# Substitutions in a minibinder against sulfurtransferase TusB

The binder covered a surface of the bacterial sulfurtransferase TusB made of a helix near the C-terminus, the strand that follows it and several neighbouring loops. Hydrophobic side chains lay there alongside glutamates and exposed backbone.

Target sequence: MLFTVNKSPYLRGNLEGCLRLAPAGTPLLLYEDGVYAAAAGTRVEGLLRQALASHPVYAVEADLKARGIARLIEGVRVIDYAGFVELVEQHPVVPWL

Starting binder, 63 residues: GRTIIIFASKDTLKQLLSAVKEYAEKKGSEKFNKIYEKIKEVLDEGEDEDPDTILVVVVEFDD

The binder's first strand paired with the backbone of target V93 and ran past target P95 and L97. Its first helix reached from target E32 along target Y81, F84, V85 and E86, and its second helix met target V85 and E89. Below, target residues are labelled as such, and all others belong to the binder.

However plausible, the structures and binding effects described here were computed, not measured. Each mutant was made from and compared with the working design, the best one up to that point.

## I5->T

I5->T made predicted binding stronger. In the first strand, isoleucine had formed a backbone hydrogen bond with target V93 and rested on target P95, whereas threonine only grazed target V88 and V93. T3 also lost its backbone bond, while F7 gained contact with target V93, and I4 and K31 with target E89. The benefit may have come from this resettling, though the contacts did not clearly explain it. The mutant became the working design.

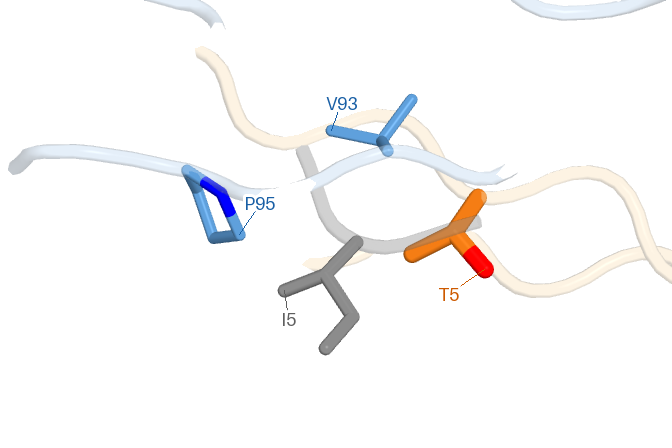
I5->T beside target V93 and P95, with the old side chain gray, the new one orange and target residues blue. In every panel, a dashed line is a polar contact in that particular model; the discussion ignores those that don't recur across predictions.

## F7->V

The computed result for F7->V was weaker binding. This first-strand position kept its backbone hydrogen bond to target Y31 and still touched target P95 and L97, but no longer reached target V93. I54 also lost contact with target L97. Valine was probably too small to replace the ring.

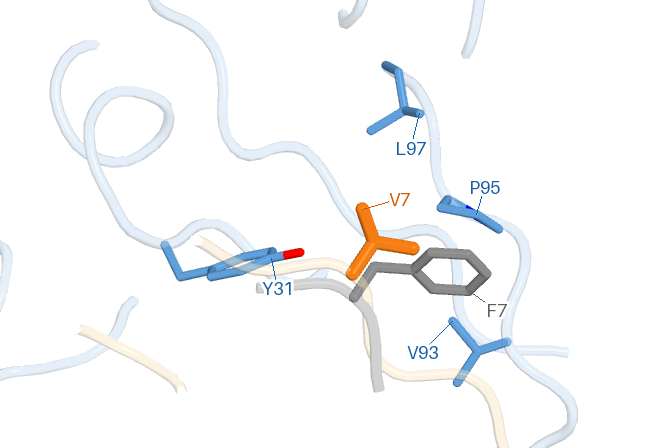
F7->V with target Y31, V93, P95 and L97.

## F7->D/K31->D

With F7->D/K31->D, predicted affinity went sharply down. D7 added a backbone hydrogen bond to target N6 but gave up target V93 and P95. In the second helix, the salt bridge from K31 to target E89 became a close approach of two negative charges. Both that repulsion and a carboxylate on a hydrophobic patch were plausible costs, and their shares could not be separated.

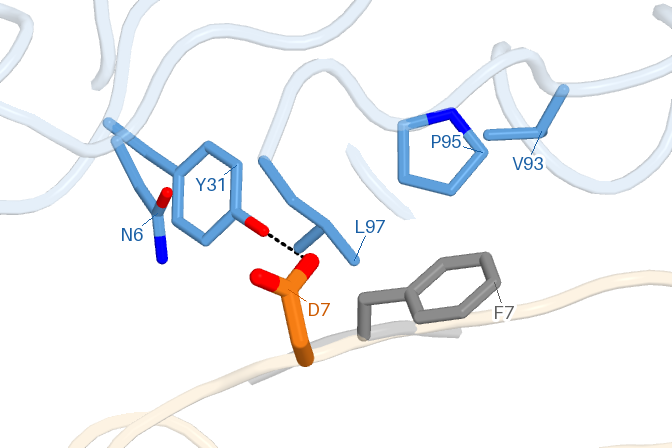
F7->D with target N6, Y31, V93, P95 and L97.

## V58->I

V58->I had essentially no effect on modelled binding. Neither side chain at this second-strand position made lasting contact with TusB, so the added carbon presumably had nothing to offer the interface. V58 was retained.

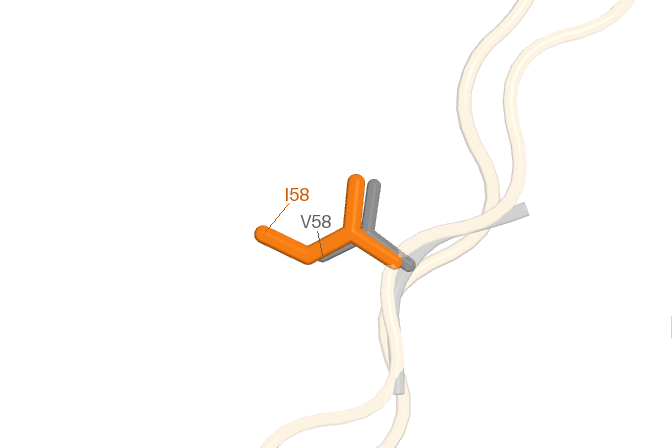
V58->I, with no target residue near enough to draw.

## A19->K/F32->Q

For predicted binding, A19->K/F32->Q was inconsequential. In the first helix, K19 kept alanine's contact with target Y81 and added target A82. In the second, Q32 exchanged packing against target V85 for a hydrogen bond to target E89, which lost its salt bridge with K31. Gains and losses may have cancelled, and neither substitution was kept.

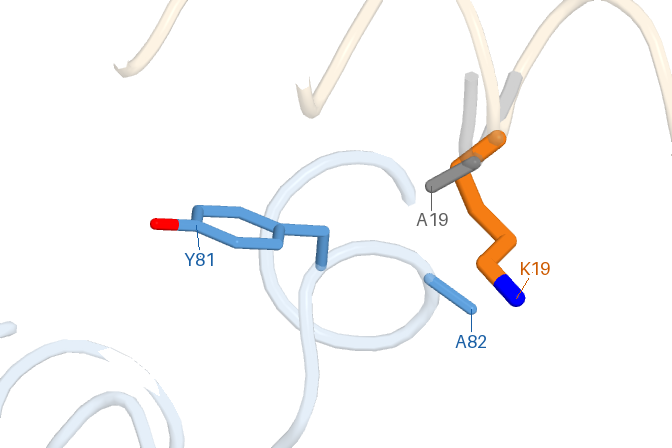
A19->K beside target Y81 and A82.

## I4->H/Y23->R

The I4->H/Y23->R pair compromised predicted affinity. H4, in the first strand, stayed on target V88, traded target E89 for target P92 and V93, and bonded to the backbone of target H91. R23, in the first helix, replaced a hydrogen bond to target E86 with salt bridges to target E86 and E89. However, I6, F7 and T12 each lost some packing, which the new polar contacts perhaps failed to repay.

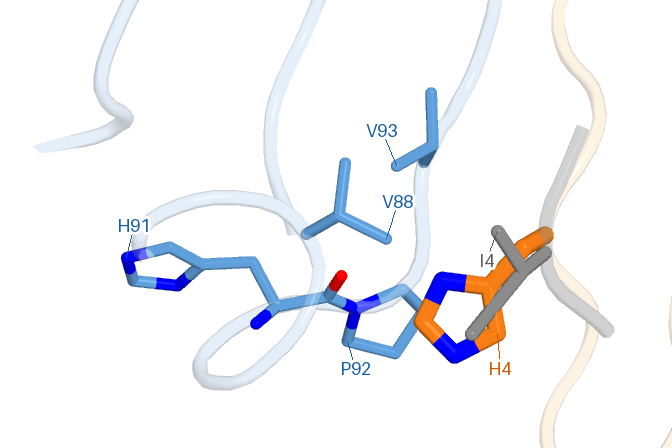
I4->H with target V88, H91, P92 and V93, the old binder superimposed on the new pose.

## L16->Y

L16->Y made modelled binding much weaker. Tyrosine met target Y81 and F84 from the first helix, as leucine had, and the only contact lost was the packing of Y23 against target E86. That hardly explained so large a drop, although the bigger, more polar side chain may have fitted poorly between the helices.

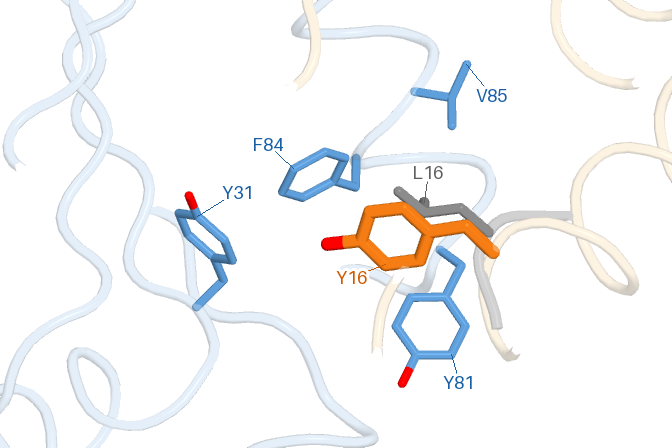
L16->Y among target Y31, Y81, F84 and V85.

## T5->V/I54->L

Weaker binding was computed for T5->V/I54->L. Valine, like threonine, made only glancing contact with the target strand. In the second strand, L54 left target L97 and merely brushed target N6, K7 and E32, while F7 lost target V93. Reduced hydrophobic packing was a likely cause, but neither substitution was tested alone.

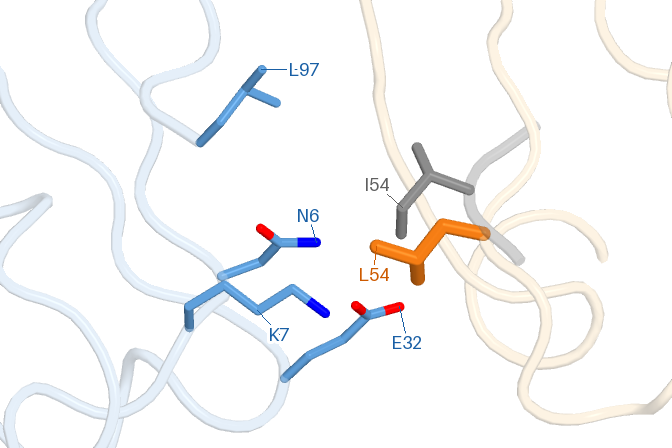
I54->L with target N6, K7, E32 and L97.

## T12->N

Predicted affinity fell steeply with T12->N. Early in the first helix, threonine had both hydrogen-bonded to target E32 and lain against it. The mutant could not be placed reliably on TusB, so its contacts were unknown. Threonine's short, branched shape may have positioned a hydrogen bond in a way asparagine could not.

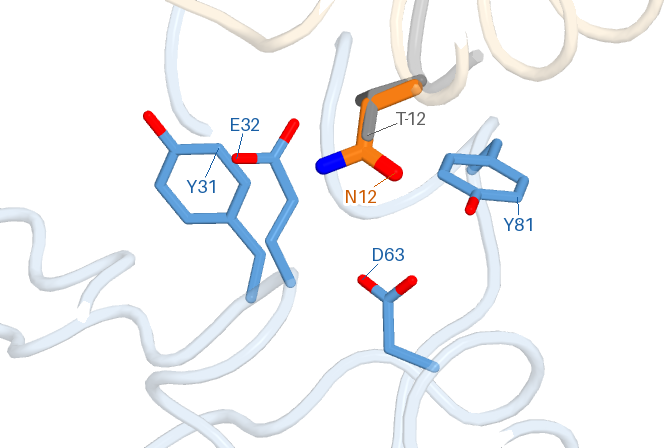
T12->N overlaid on the earlier design's pose, with target Y31, E32, D63 and Y81.

## Q15->H/V20->S

Q15->H/V20->S improved predicted binding. Both sites lay in the first helix. H15 kept glutamine's contact with target Y81, while S20 eased away from target V85 and L16 gained contact with it. A ring against the target tyrosine, or better seating of L16, could have helped. The two substitutions entered the working design together.

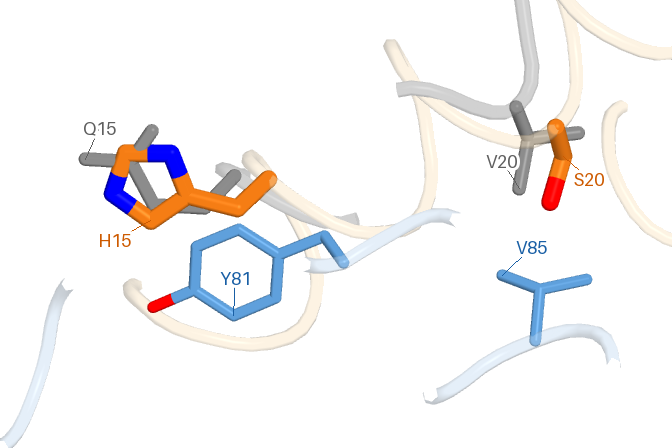
Q15->H/V20->S facing target Y81 and V85.

## I4->R/A19->M

For modelled binding, I4->R/A19->M mattered little. R4 added contacts with target H91 and P92 and a hydrogen bond to the backbone of target E89. M19 extended beyond target Y81 to target A82 and V85. Meanwhile L16, Y23 and F32 each lost packing on the target helix, so the longer side chains seemed mostly to redistribute contact. Neither was kept.

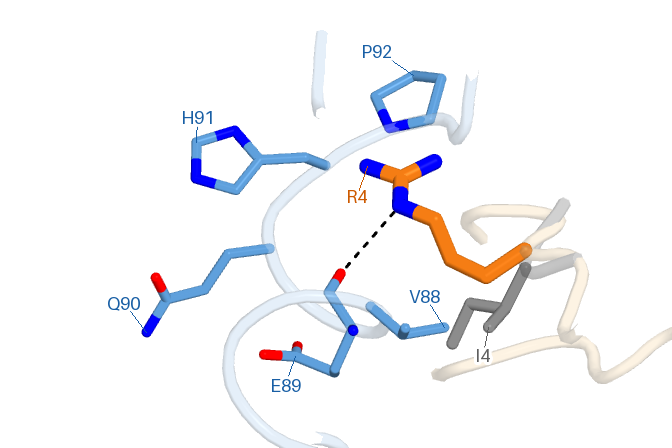
I4->R along target V88, E89, Q90, H91 and P92.

## A19->T/S20->Y

The A19->T/S20->Y pair left predicted affinity about where it was. T19 added target A82 and V85, and Y20 leaned on target V85, which serine had only skimmed. L16 and F32 both lost that same valine, suggesting competition for one small surface. The working design was unchanged.

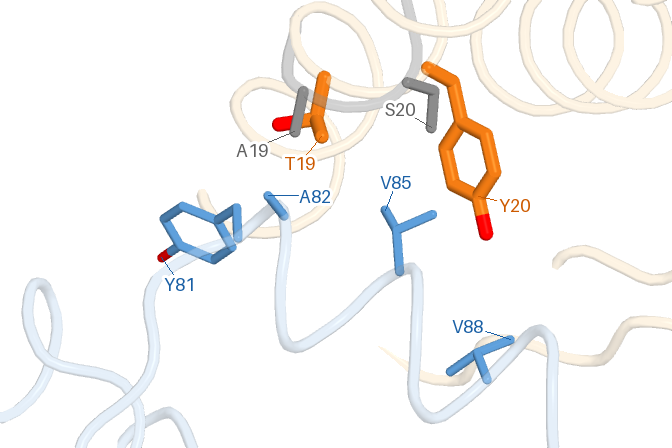
A19->T/S20->Y with target Y81, A82, V85 and V88.

## F7->V/F32->Y

F7->V/F32->Y made computed binding weaker. V7 again fell short of target V93. Y32 preserved phenylalanine's contacts with target V85 and E89 and added a hydrogen bond to the latter. Since F7->V alone had hurt an earlier working design, it was the likelier cause.

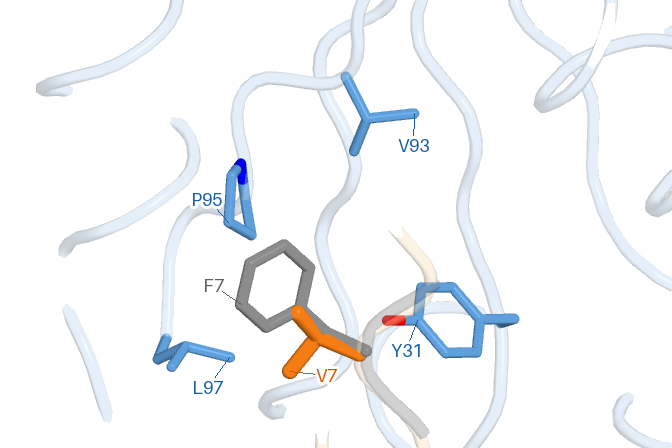
F7->V beside target Y31, V93, P95 and L97.

## T5->I/Y23->K

Computed binding was roughly unaltered for T5->I/Y23->K. Isoleucine restored the backbone bond to target V93 and the contact with target P95. K23 lay against target A82 and E86 as tyrosine had, with a salt bridge to target E86 replacing the hydrogen bond. The contacts did not show why these apparent gains brought nothing, and the pair was set aside.

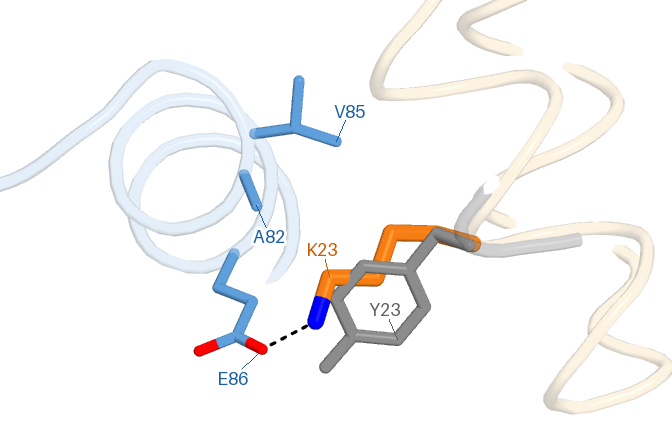
Y23->K with target A82, V85 and E86.

## Y23->L/I54->E

Predicted affinity went up with Y23->L/I54->E. L23 gave up the hydrogen bond to target E86 but covered target V85 as well as target A82 and E86. E54 left target L97 for a hydrogen bond to target N6 and a salt bridge with target K7, despite lying near the like charge of target E32. Better helix packing, the new polar anchor or both may have been responsible. Both substitutions joined the working design, in whose model T5 also paired with the backbone of target V93.

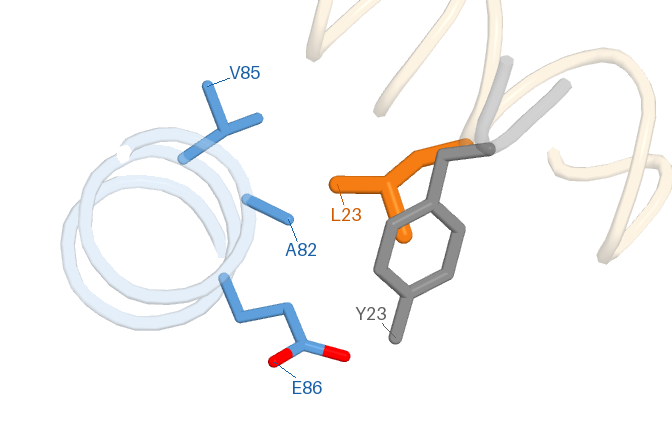
Y23->L facing target A82, V85 and E86.

## K31->N/F32->Y

K31->N/F32->Y weakened modelled binding. N31 stayed against target E89 and formed a hydrogen bond to it, while Y32 touched target V85, E86 and E89 just as phenylalanine had. R2 gained a salt bridge with target E89, but T5 lost its backbone bond to target V93. That loss, or the removal of a positive charge beside an acidic helix, could have outweighed the additions.

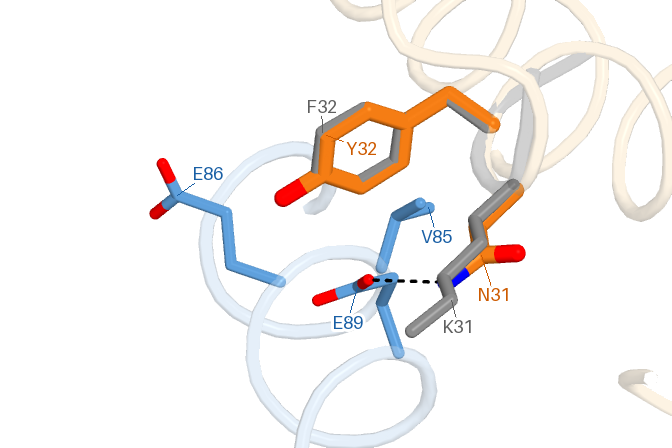
K31->N/F32->Y with target V85, E86 and E89.

## T5->W/F32->N

For predicted binding, T5->W/F32->N was harmful. W5 still touched target P95, but neither it nor T3 bonded to the backbone of target V93. N32 scarcely reached the helix surface that phenylalanine had covered, and L16 lost target V85. Strand pairing and helix packing both thinned, so either substitution could have contributed.

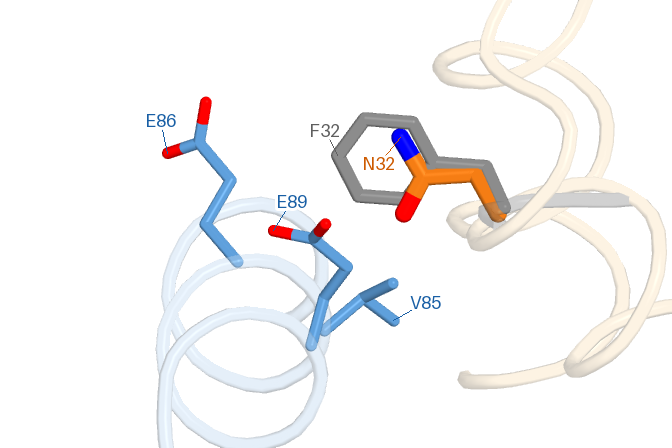
F32->N near target V85, E86 and E89.

## R2->Q/F7->E

The R2->Q/F7->E pair severely compromised predicted affinity. In the first strand, Q2 remained on target P92, its hydrogen bond moving from the backbone of target E89 to that of target H91. E7 gained a backbone bond to target N6 but lost the packing against target P95 and L97, and T5 lost its strand pairing. The result echoed the mutant carrying D7 and pointed to an acid being unsuitable here, though neither acid was tested alone.

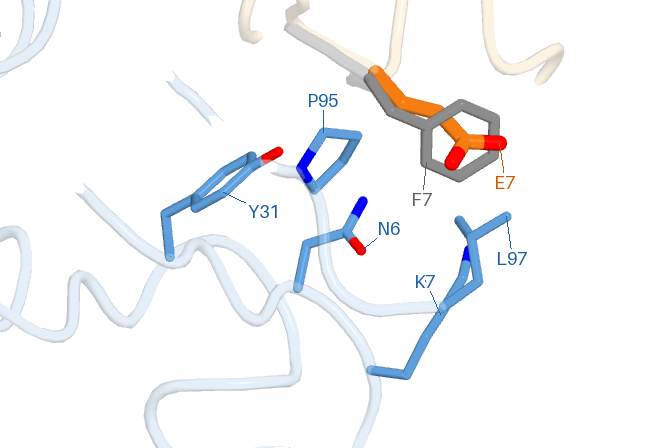
F7->E with target N6, K7, Y31, P95 and L97.

## K31->N

K31->N made predicted binding weaker. Asparagine again added a hydrogen bond to target E89, and T5 again lost its backbone bond to target V93. This substitution could therefore account for the earlier K31->N/F32->Y result without any penalty from tyrosine. Lysine's charge and reach probably suited target E89 better than a short, neutral amide did.

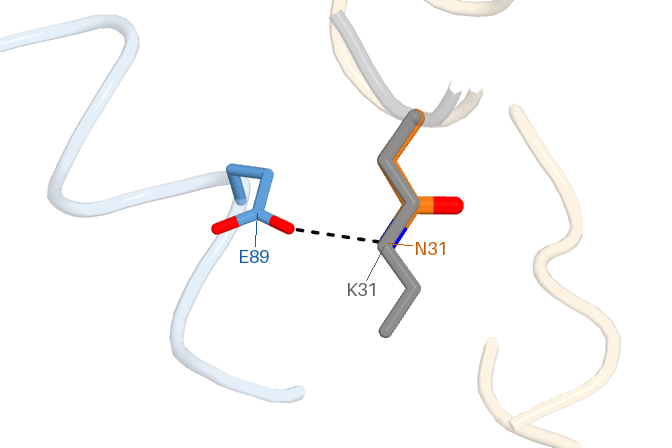
K31->N beside target E89.

## The design carrying I5->T/Q15->H/V20->S/Y23->L/I54->E

The best design overall was the one reached with Y23->L/I54->E, which also carried I5->T and Q15->H/V20->S. It was predicted to bind far better than the start, and its interface was modelled with confidence.

Final binder: GRTITIFASKDTLKHLLSASKELAEKKGSEKFNKIYEKIKEVLDEGEDEDPDTELVVVVEFDD

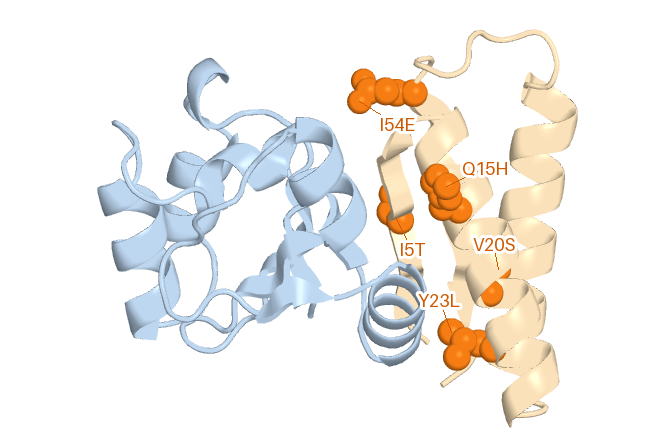
The final complex, with TusB pale blue, the binder pale orange and side chains that differ from the start as orange spheres.

## What the predictions favored against TusB

The predictions favored a binder strand paired with target V93 through positions 3 and 5, with I4 on target V88 and a large hydrophobic ring, F7, over target P95 and L97. Threonine beat isoleucine at position 5 in the one direct comparison. At the target loops they favored polar partners: the hydroxyls of S9 and T12 for target E32, and E54 for target N6 and K7.

Along the target helix, the preferred design placed H15 on target Y81 and hydrophobic L16, L23 and F32 around target V85, with a small serine at position 20. K27 and K31 supplied positive charge beside target E86 and E89. Support for H15 with S20, and for L23 with E54, applied only to each pair.

The predictions argued most strongly against asparagine at position 12, tyrosine at 16 and combinations with an acid at 7. They also disfavored shrinking F7 to valine or replacing K31 with asparagine. Mutants with larger residues at 19 and 20 gained nothing, and extra hydrogen bonds or salt bridges were an unreliable guide to predicted affinity, particularly where existing packing was lost.